The target is a bacterial nuclear transport factor 2 family protein.

Target sequence: MNKINLMDYEEIVKVANLYLEGCQKGDSSIMKPAFHKNATINGEPIQNLFDGADEAGATNSTGRVDVLEVNNDIAVIRVTMENYFGADYVDLHMLKKFNDGWKIVAKVFTDNK

Starting binder: SEEEVERGLEILIRLIEAFLNGEDPEVDLEGLSESMQEFFQQMQEKFREALEAGNQERIEKLAGFFVRLFFRIYMR

The predicted pose of the binder on its target:
């Protein structure tokens, strides 16, 4: 069983917070560093997330991060978001550690009505 | 409920048409769920900001965004 490295945990949470801040402020430039260039959202190109954030602009949304698994250079997190234009969402994000740090490689999400 | 979704859709269409024409109508949100009231309140805020800025391109983009978002949240 691999121990969770504190530095890896902190980096993963920081990556997740870039995503959350990007959603809250409606600014894809904030969230882009958190994602691998070939990342996906519900099986589609991650650019759809970036375009959506920029279209929305600032929101009243808030979110929380739960680190579900960290094993060497892979991780899974859950993000819970409330009040994105009156809707709640739950995401699962798959992360991998690359030479330049941890990146989200896939986001899948559903509404949490 | 289907009745709430139908009423919400009527409000959506009215607001989109009005904002595209540079108008800011009063709408009655009473009786809608908290989720749908918040949706329309935030929608109105975004459109009002774009109207004050005179940014027609932003108004048109917001129209498409909120139609897609309403369908994602409330129409299945």
């Amino acid at each position: 069983m691999n121990k969770i490295n504190l530095m890896d945990y902190e980096e993963i949470v920081k990556v997740a917070n870039l995503y959350l801040e990007g959603c809250q402020k409606g600014d894809s430039s904030i969230m882009k560093p958190a994602f691998h260039k070939n990342a996906t959202i519900n099986g589609e190109p991650i650019q759809n997330l970036f375009d959506g954030a920029d279209e929305a602009g600032a929101t009243n949304s808030t979110g929380r991060v739960d680190v579900l698994e960290v094993n060497n250079d892979i991780a899974v997190i859950r993000v819970t978001m409330e009040n994105y234009f009156g809707a709640d969402y739950v995401d699962l994000h798959m992360l991998k550690k690359f030479n330049d740090g941890w990146k989200i490689v896939a986001k899948v999400f559903t509404d949490n009505k | 409920s289907e009745e709430e979704v139908e009423r919400g859709l009527e409000i959506l269409i009215r607001l989109i048409e009005a904002f595209l024409n540079g108008e800011d109508p009063e709408v009655d949100l009473e009786g809608l769920s908290e989720s749908m009231q918040e949706f329309f309140q935030q929608m109105q805020e975004k459109f009002r900001e774009a109207l004050e800025a005179g940014n027609q391109e932003r108004i048109e983009k917001l129209a498409g965004f909120f139609v897609r978002l309403f369908f994602r949240i409330y129409m299945r």

All structures and binding changes here come from a model's prediction of each variant's interface, not from measurement.

## Step 1: Three helix 3 positions

Problem: Binder F65 rests against target E55, A56 and F85, binder L69 against F85, and binder F71 makes no lasting contact. What does F65W/L69H/F71E do?

Solution: Predicted affinity decreases sharply, so the starting binder remains the parent sequence. W65 hydrogen-bonds to the target backbone at G52, and H69 at Y84 and F85, but binder F39 loses F85. The charge at 71 may disturb the binder's fold, though no replacement is isolated.

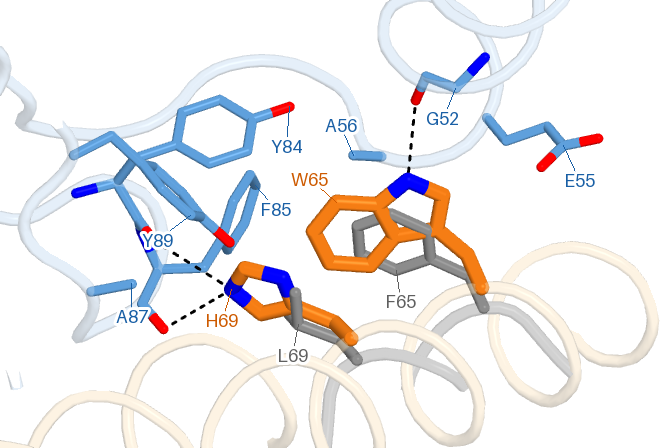
F65W/L69H near target G52, Y84 and F85, with old side chains gray, new ones orange and target residues blue. In every panel, a dashed line is a polar contact in that particular model; the description keeps to bonds found in a majority of the models.

## Step 2: Positions 46 and 65

Problem: Binder K46 hydrogen-bonds to the backbone of target A56 and A58 and, like binder F65, touches target F85. How does K46N/F65W fare?

Solution: It gives a predicted loss and is dropped. N46 keeps the A58 bond and meets target G57, while W65 contacts E55 and A56. Neither holds F85, which may explain the loss.

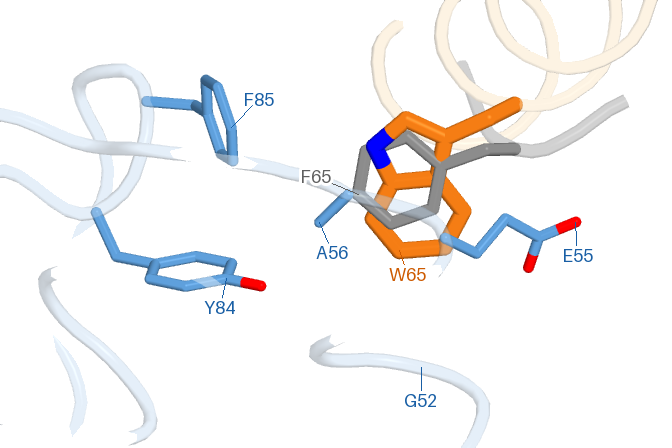
F65W beside target E55, A56 and F85.

## Step 3: Positions 65 and 73

Problem: Binder F65 covers target E55, A56 and F85, and binder I73 touches target A87. What follows from F65K/I73F?

Solution: Predicted binding is greatly reduced, and the binder cannot be reliably placed. Lysine may be a poor substitute for a ring beside F85, although I73F could also contribute.

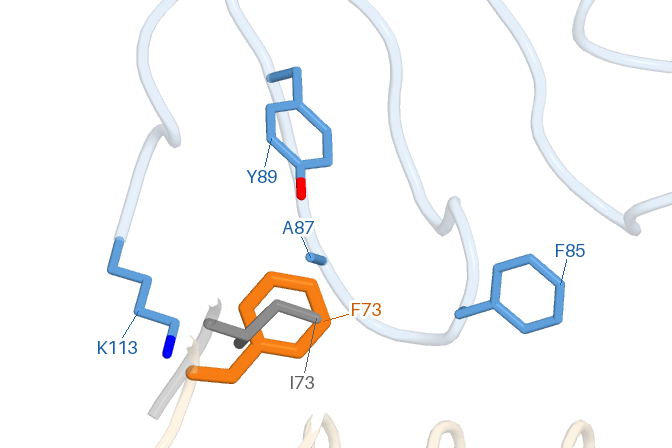
I73F near target F85, A87 and Y89.

## Step 4: Positions 38 and 69

Problem: Binder E38 lies against target N83 and G86, and binder L69 against target F85. What does E38Q/L69H change?

Solution: The pair is computed to be unfavorable. H69 bonds to the backbone of target Y84 and F85, but Q38 only grazes its neighbors and binder F39 loses F85. The lost packing may outweigh the new bonds.

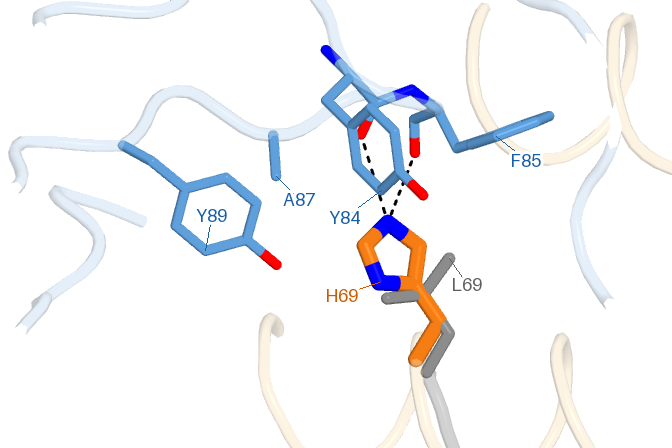
L69H beside target Y84, F85 and Y89.

## Step 5: Positions 39, 65 and 68

Problem: Binder F39 and F65 both touch target F85, while binder R68 forms a salt bridge with target E55. How does F39L/F65Y/R68H compare?

Solution: There is a large predicted loss, with no dependable arrangement of the complex. Histidine, shorter than arginine and mostly neutral, probably forfeits the salt bridge, and the other replacements may disrupt packing around F85.

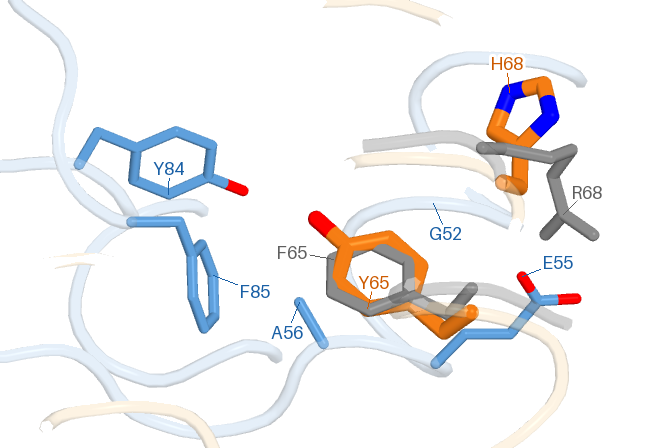
F65Y/R68H near target E55, A56 and F85.

## Step 6: Positions 38, 46 and 69

Problem: Binder E38 contacts target N83 and G86, K46 bonds to the target backbone at A56 and A58, and L69 meets target F85. What does E38D/K46N/L69H do?

Solution: Predicted affinity increases, and this becomes the parent sequence. D38 touches N83, N46 bonds to the A58 backbone, and H69 to the backbone of target Y84 and F85. Binder Q42 adds bonds to target T59 and N60, while binder F39 keeps F85. Shorter side chains may let helix 2 settle against the target loop. K46N and L69H each appear in earlier losses, so the combination seems to matter.

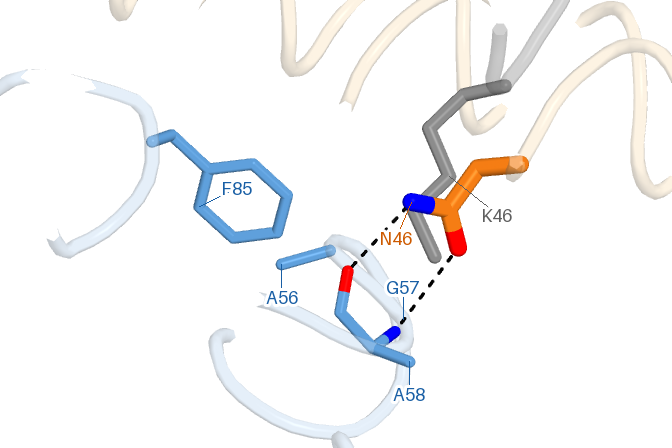
K46N beside target A56, G57 and A58.

## Step 7: Positions 35, 65 and 66

Problem: Binder S35 bonds to the backbone of target G86, and binder F65 and F66 press against target F85. What comes of S35A/F65Q/F66I?

Solution: Predicted affinity decreases steeply, and the binder's placement becomes uncertain. Removing a hydroxyl and two rings together probably strips away too much of the interface.

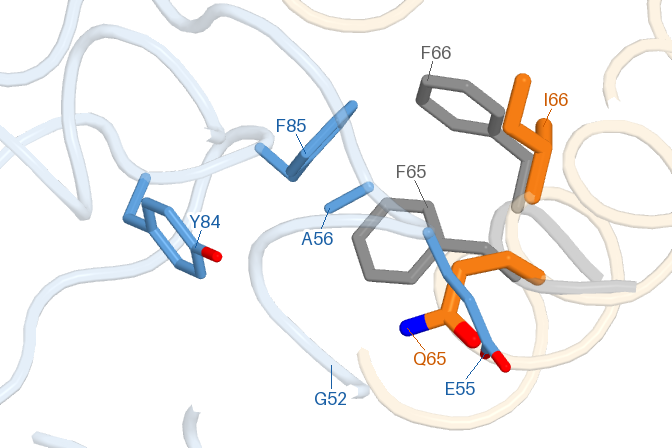
F65Q/F66I near target A56, Y84 and F85.

## Step 8: Positions 39 and 45

Problem: Binder F39 contacts target F85, whereas binder E45 only brushes target N60. How does F39K/E45N fare?

Solution: It is computed to be strongly unfavorable, and no trustworthy complex emerges. The likelier cause is K39, which puts a charge where a nonpolar ring meets F85.

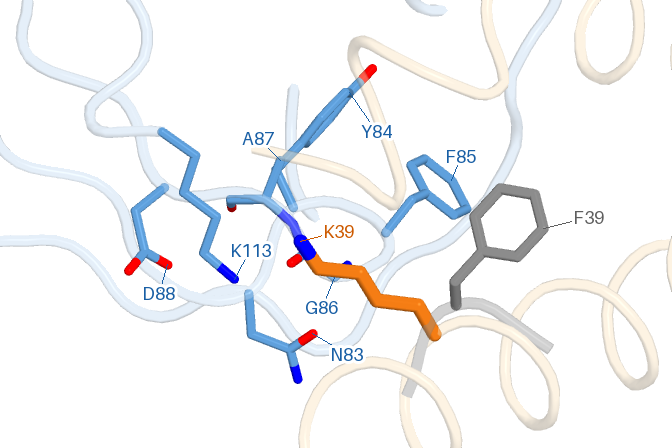
F39K, overlaid on the parent's pose, near target N83, F85 and G86.

## Step 9: Neighbors on helix 2

Problem: Binder D38 touches target N83, and binder F39 touches target F85. What is the effect of D38V/F39L?

Solution: Predicted binding is reduced. L39 still reaches F85, but V38 shifts to target G86 and binder Q42 loses its bond to N83. Both the thinner polar network and the missing ring may contribute.

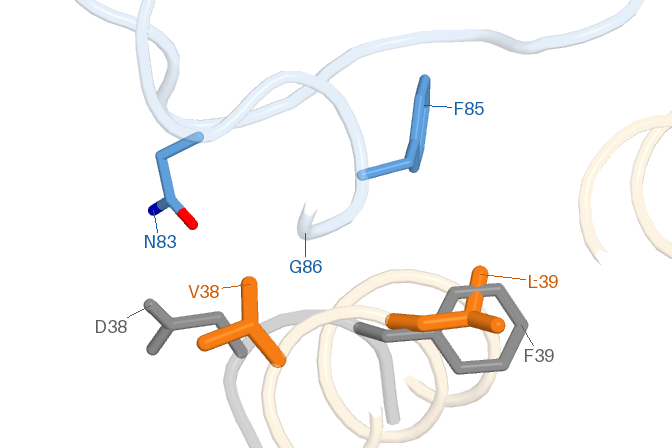
D38V/F39L beside target N83, F85 and G86.

## Step 10: Positions 38, 39 and 58

Problem: Binder D38 and F39 meet target N83 and F85 respectively, and binder R58 bonds to the backbone of target D54 and E55. What about D38Y/F39M/R58L?

Solution: The predicted loss is large. Y38 bonds to target N60 and N83, and M39 retains F85, but L58 has no side-chain donor. Binder S35 and Q42 also lose bonds to target G86 and N83, which the new contacts apparently cannot offset.

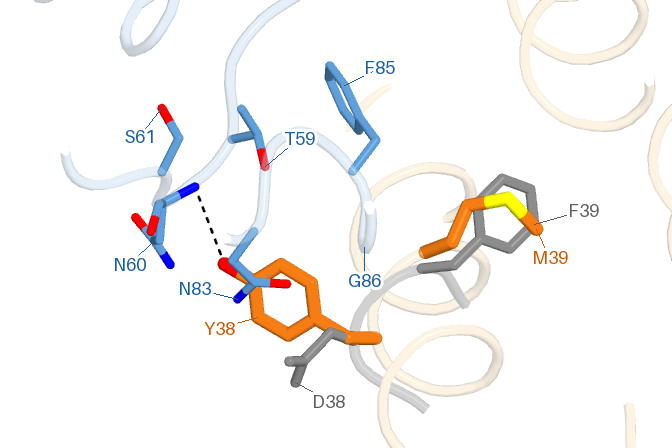
D38Y/F39M near target N60, N83 and F85.

## Step 11: Positions 39 and 76

Problem: Binder F39 sits against target F85, and the binder's terminal R76 skims target D111. What does F39Y/R76V bring?

Solution: In predicted binding, it scores far below the parent sequence. Y39 still touches F85, V76 has no stable partner, and binder Q42 and N46 lose packing with target N60 and G57. The added hydroxyl may fit poorly, but the contacts do not clearly explain so large a drop.

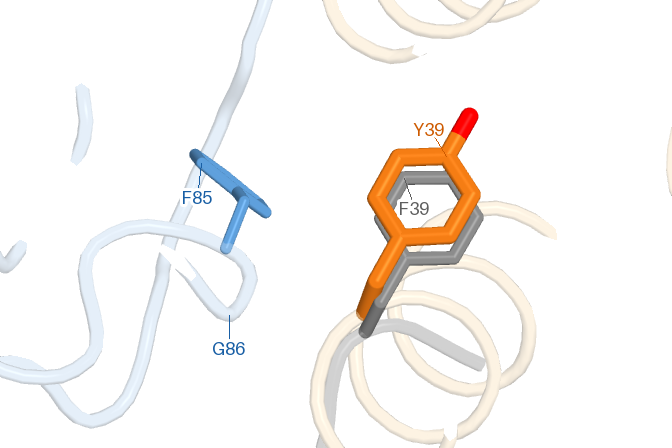
F39Y beside target F85 and G86.

## Step 12: Positions 45 and 62

Problem: Binder E45 has marginal contact with target N60, as does binder L62 with target E55 and A56. How does E45Q/L62F compare?

Solution: Predicted binding is essentially unchanged, and the parent sequence stays. F62 settles against target A56 and G57, while binder N46 trades G57 for a backbone bond to A56. These shifts may cancel out.

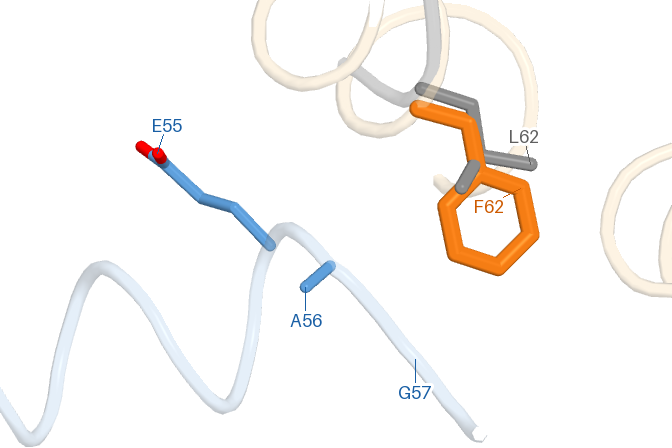
L62F near target E55, A56 and G57.

## Step 13: Positions 8 and 65

Problem: Binder G8, in helix 1, has no lasting target contact, while binder F65 meets target E55, A56 and F85. What does G8A/F65W do?

Solution: Predicted binding is improved, making this the parent sequence. W65 keeps all three contacts and adds target Y84, and binder N46 gains a backbone bond to A56. The larger ring may fill this surface better, and alanine may steady helix 1. Since F65W accompanies losses in steps 1 and 2, any benefit probably depends on the surrounding sequence.

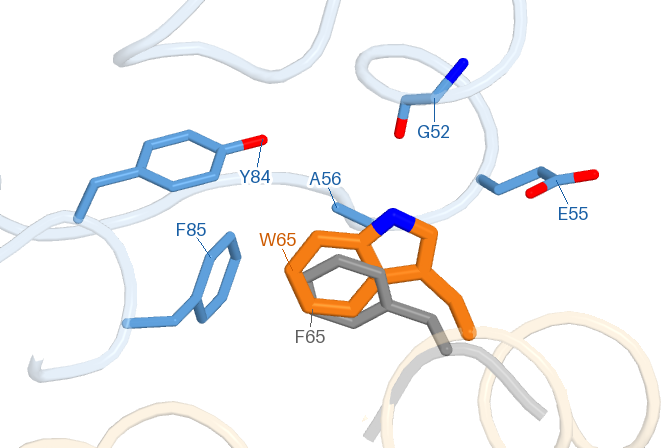
F65W beside target E55, A56, Y84 and F85.

## Step 14: Positions 58 and 74

Problem: Binder R58 bonds to the backbone of target D54 and E55, and binder Y74 grazes target F85 and G86. What follows from R58Q/Y74F?

Solution: Predicted affinity decreases. Q58 keeps both bonds, but binder S35 loses its bond to G86. That loss, or the removal of a positive charge near two acidic residues, may be responsible.

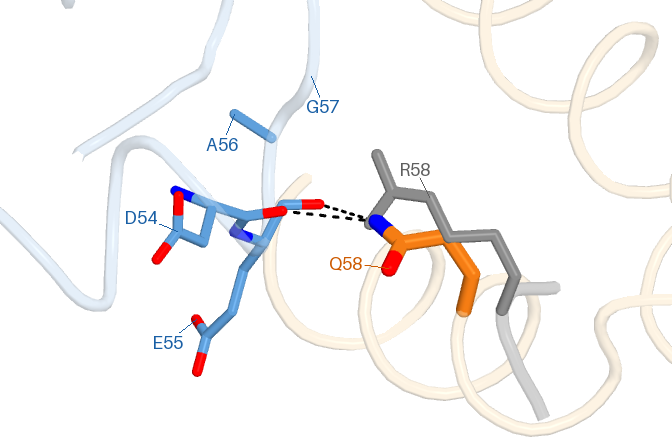
R58Q near target D54 and E55.

## Step 15: Positions 38 and 58

Problem: Binder D38 lies against target N83, and binder R58 holds the target backbone at D54 and E55. How does D38A/R58K fare?

Solution: The result is a predicted loss. K58 preserves the charge and both bonds, while A38 hardly reaches N83. Weaker packing at 38 may be the cause, or charge alone may not replace arginine's shape.

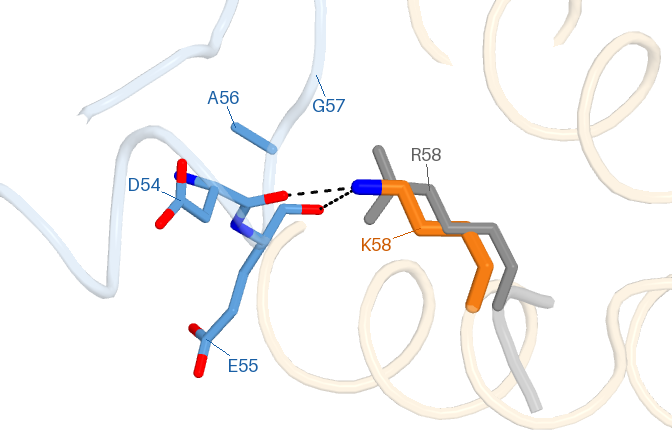
R58K near target D54 and E55.

## Step 16: Positions 33 and 44

Problem: Neither binder S33, in a loop, nor Q44, in helix 2, consistently touches the target. What does S33T/Q44L change?

Solution: Predicted binding is about the same, and the pair is not kept. Both new residues also lack steady target contacts, which probably explains the tolerance.

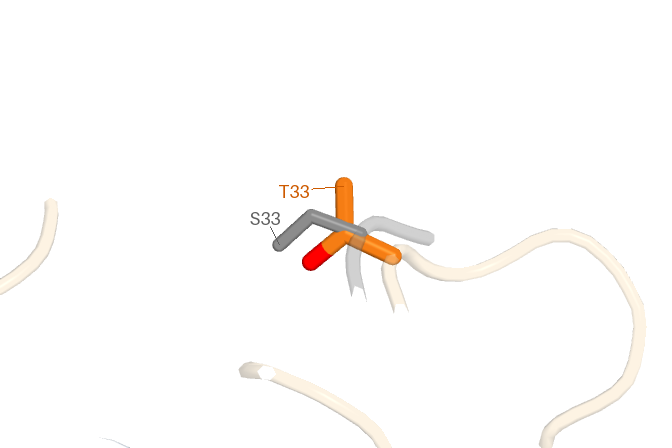
S33T, with no target residue close enough to draw.

## What the predictions favor

The best design comes from step 13. It carries G8A/E38D/K46N/F65W/L69H, has a confidently modelled interface, and scores far above the starting binder in predicted binding.

Final binder: SEEEVERALEILIRLIEAFLNGEDPEVDLEGLSESMQDFFQQMQENFREALEAGNQERIEKLAGWFVRHFFRIYMR

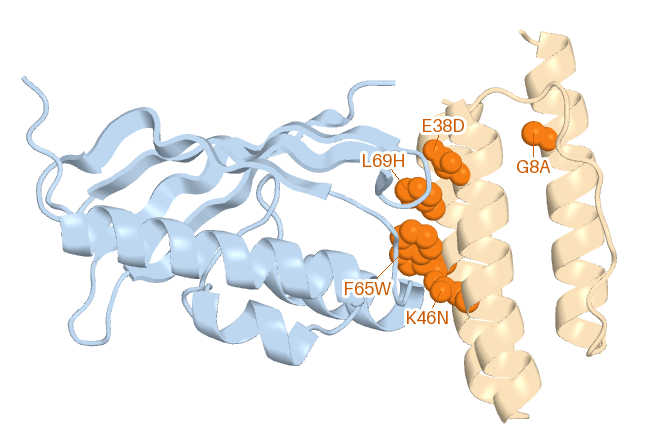
The final complex, with the target pale blue, the binder pale orange and the replaced side chains as orange spheres.

The predictions favor surrounding target F85 with rings: binder F39, W65, F66 and H69, the last also bonding to its backbone. Around these, they favor polar binder side chains, with S35 at target G86, D38 at N83, Q42 at T59, N60 and N83, and N46 at A56 and A58. Arginines at binder 58 and 68 suit the target's acidic D54 and E55, and nonpolar binder I73 covers target A87.

The predictions argue against replacing binder F39, D38 or R58, or giving up the aromatic ring at 65. Because every step combines replacements, these preferences apply to combinations, and added hydrogen bonds alone do not ensure a predicted gain.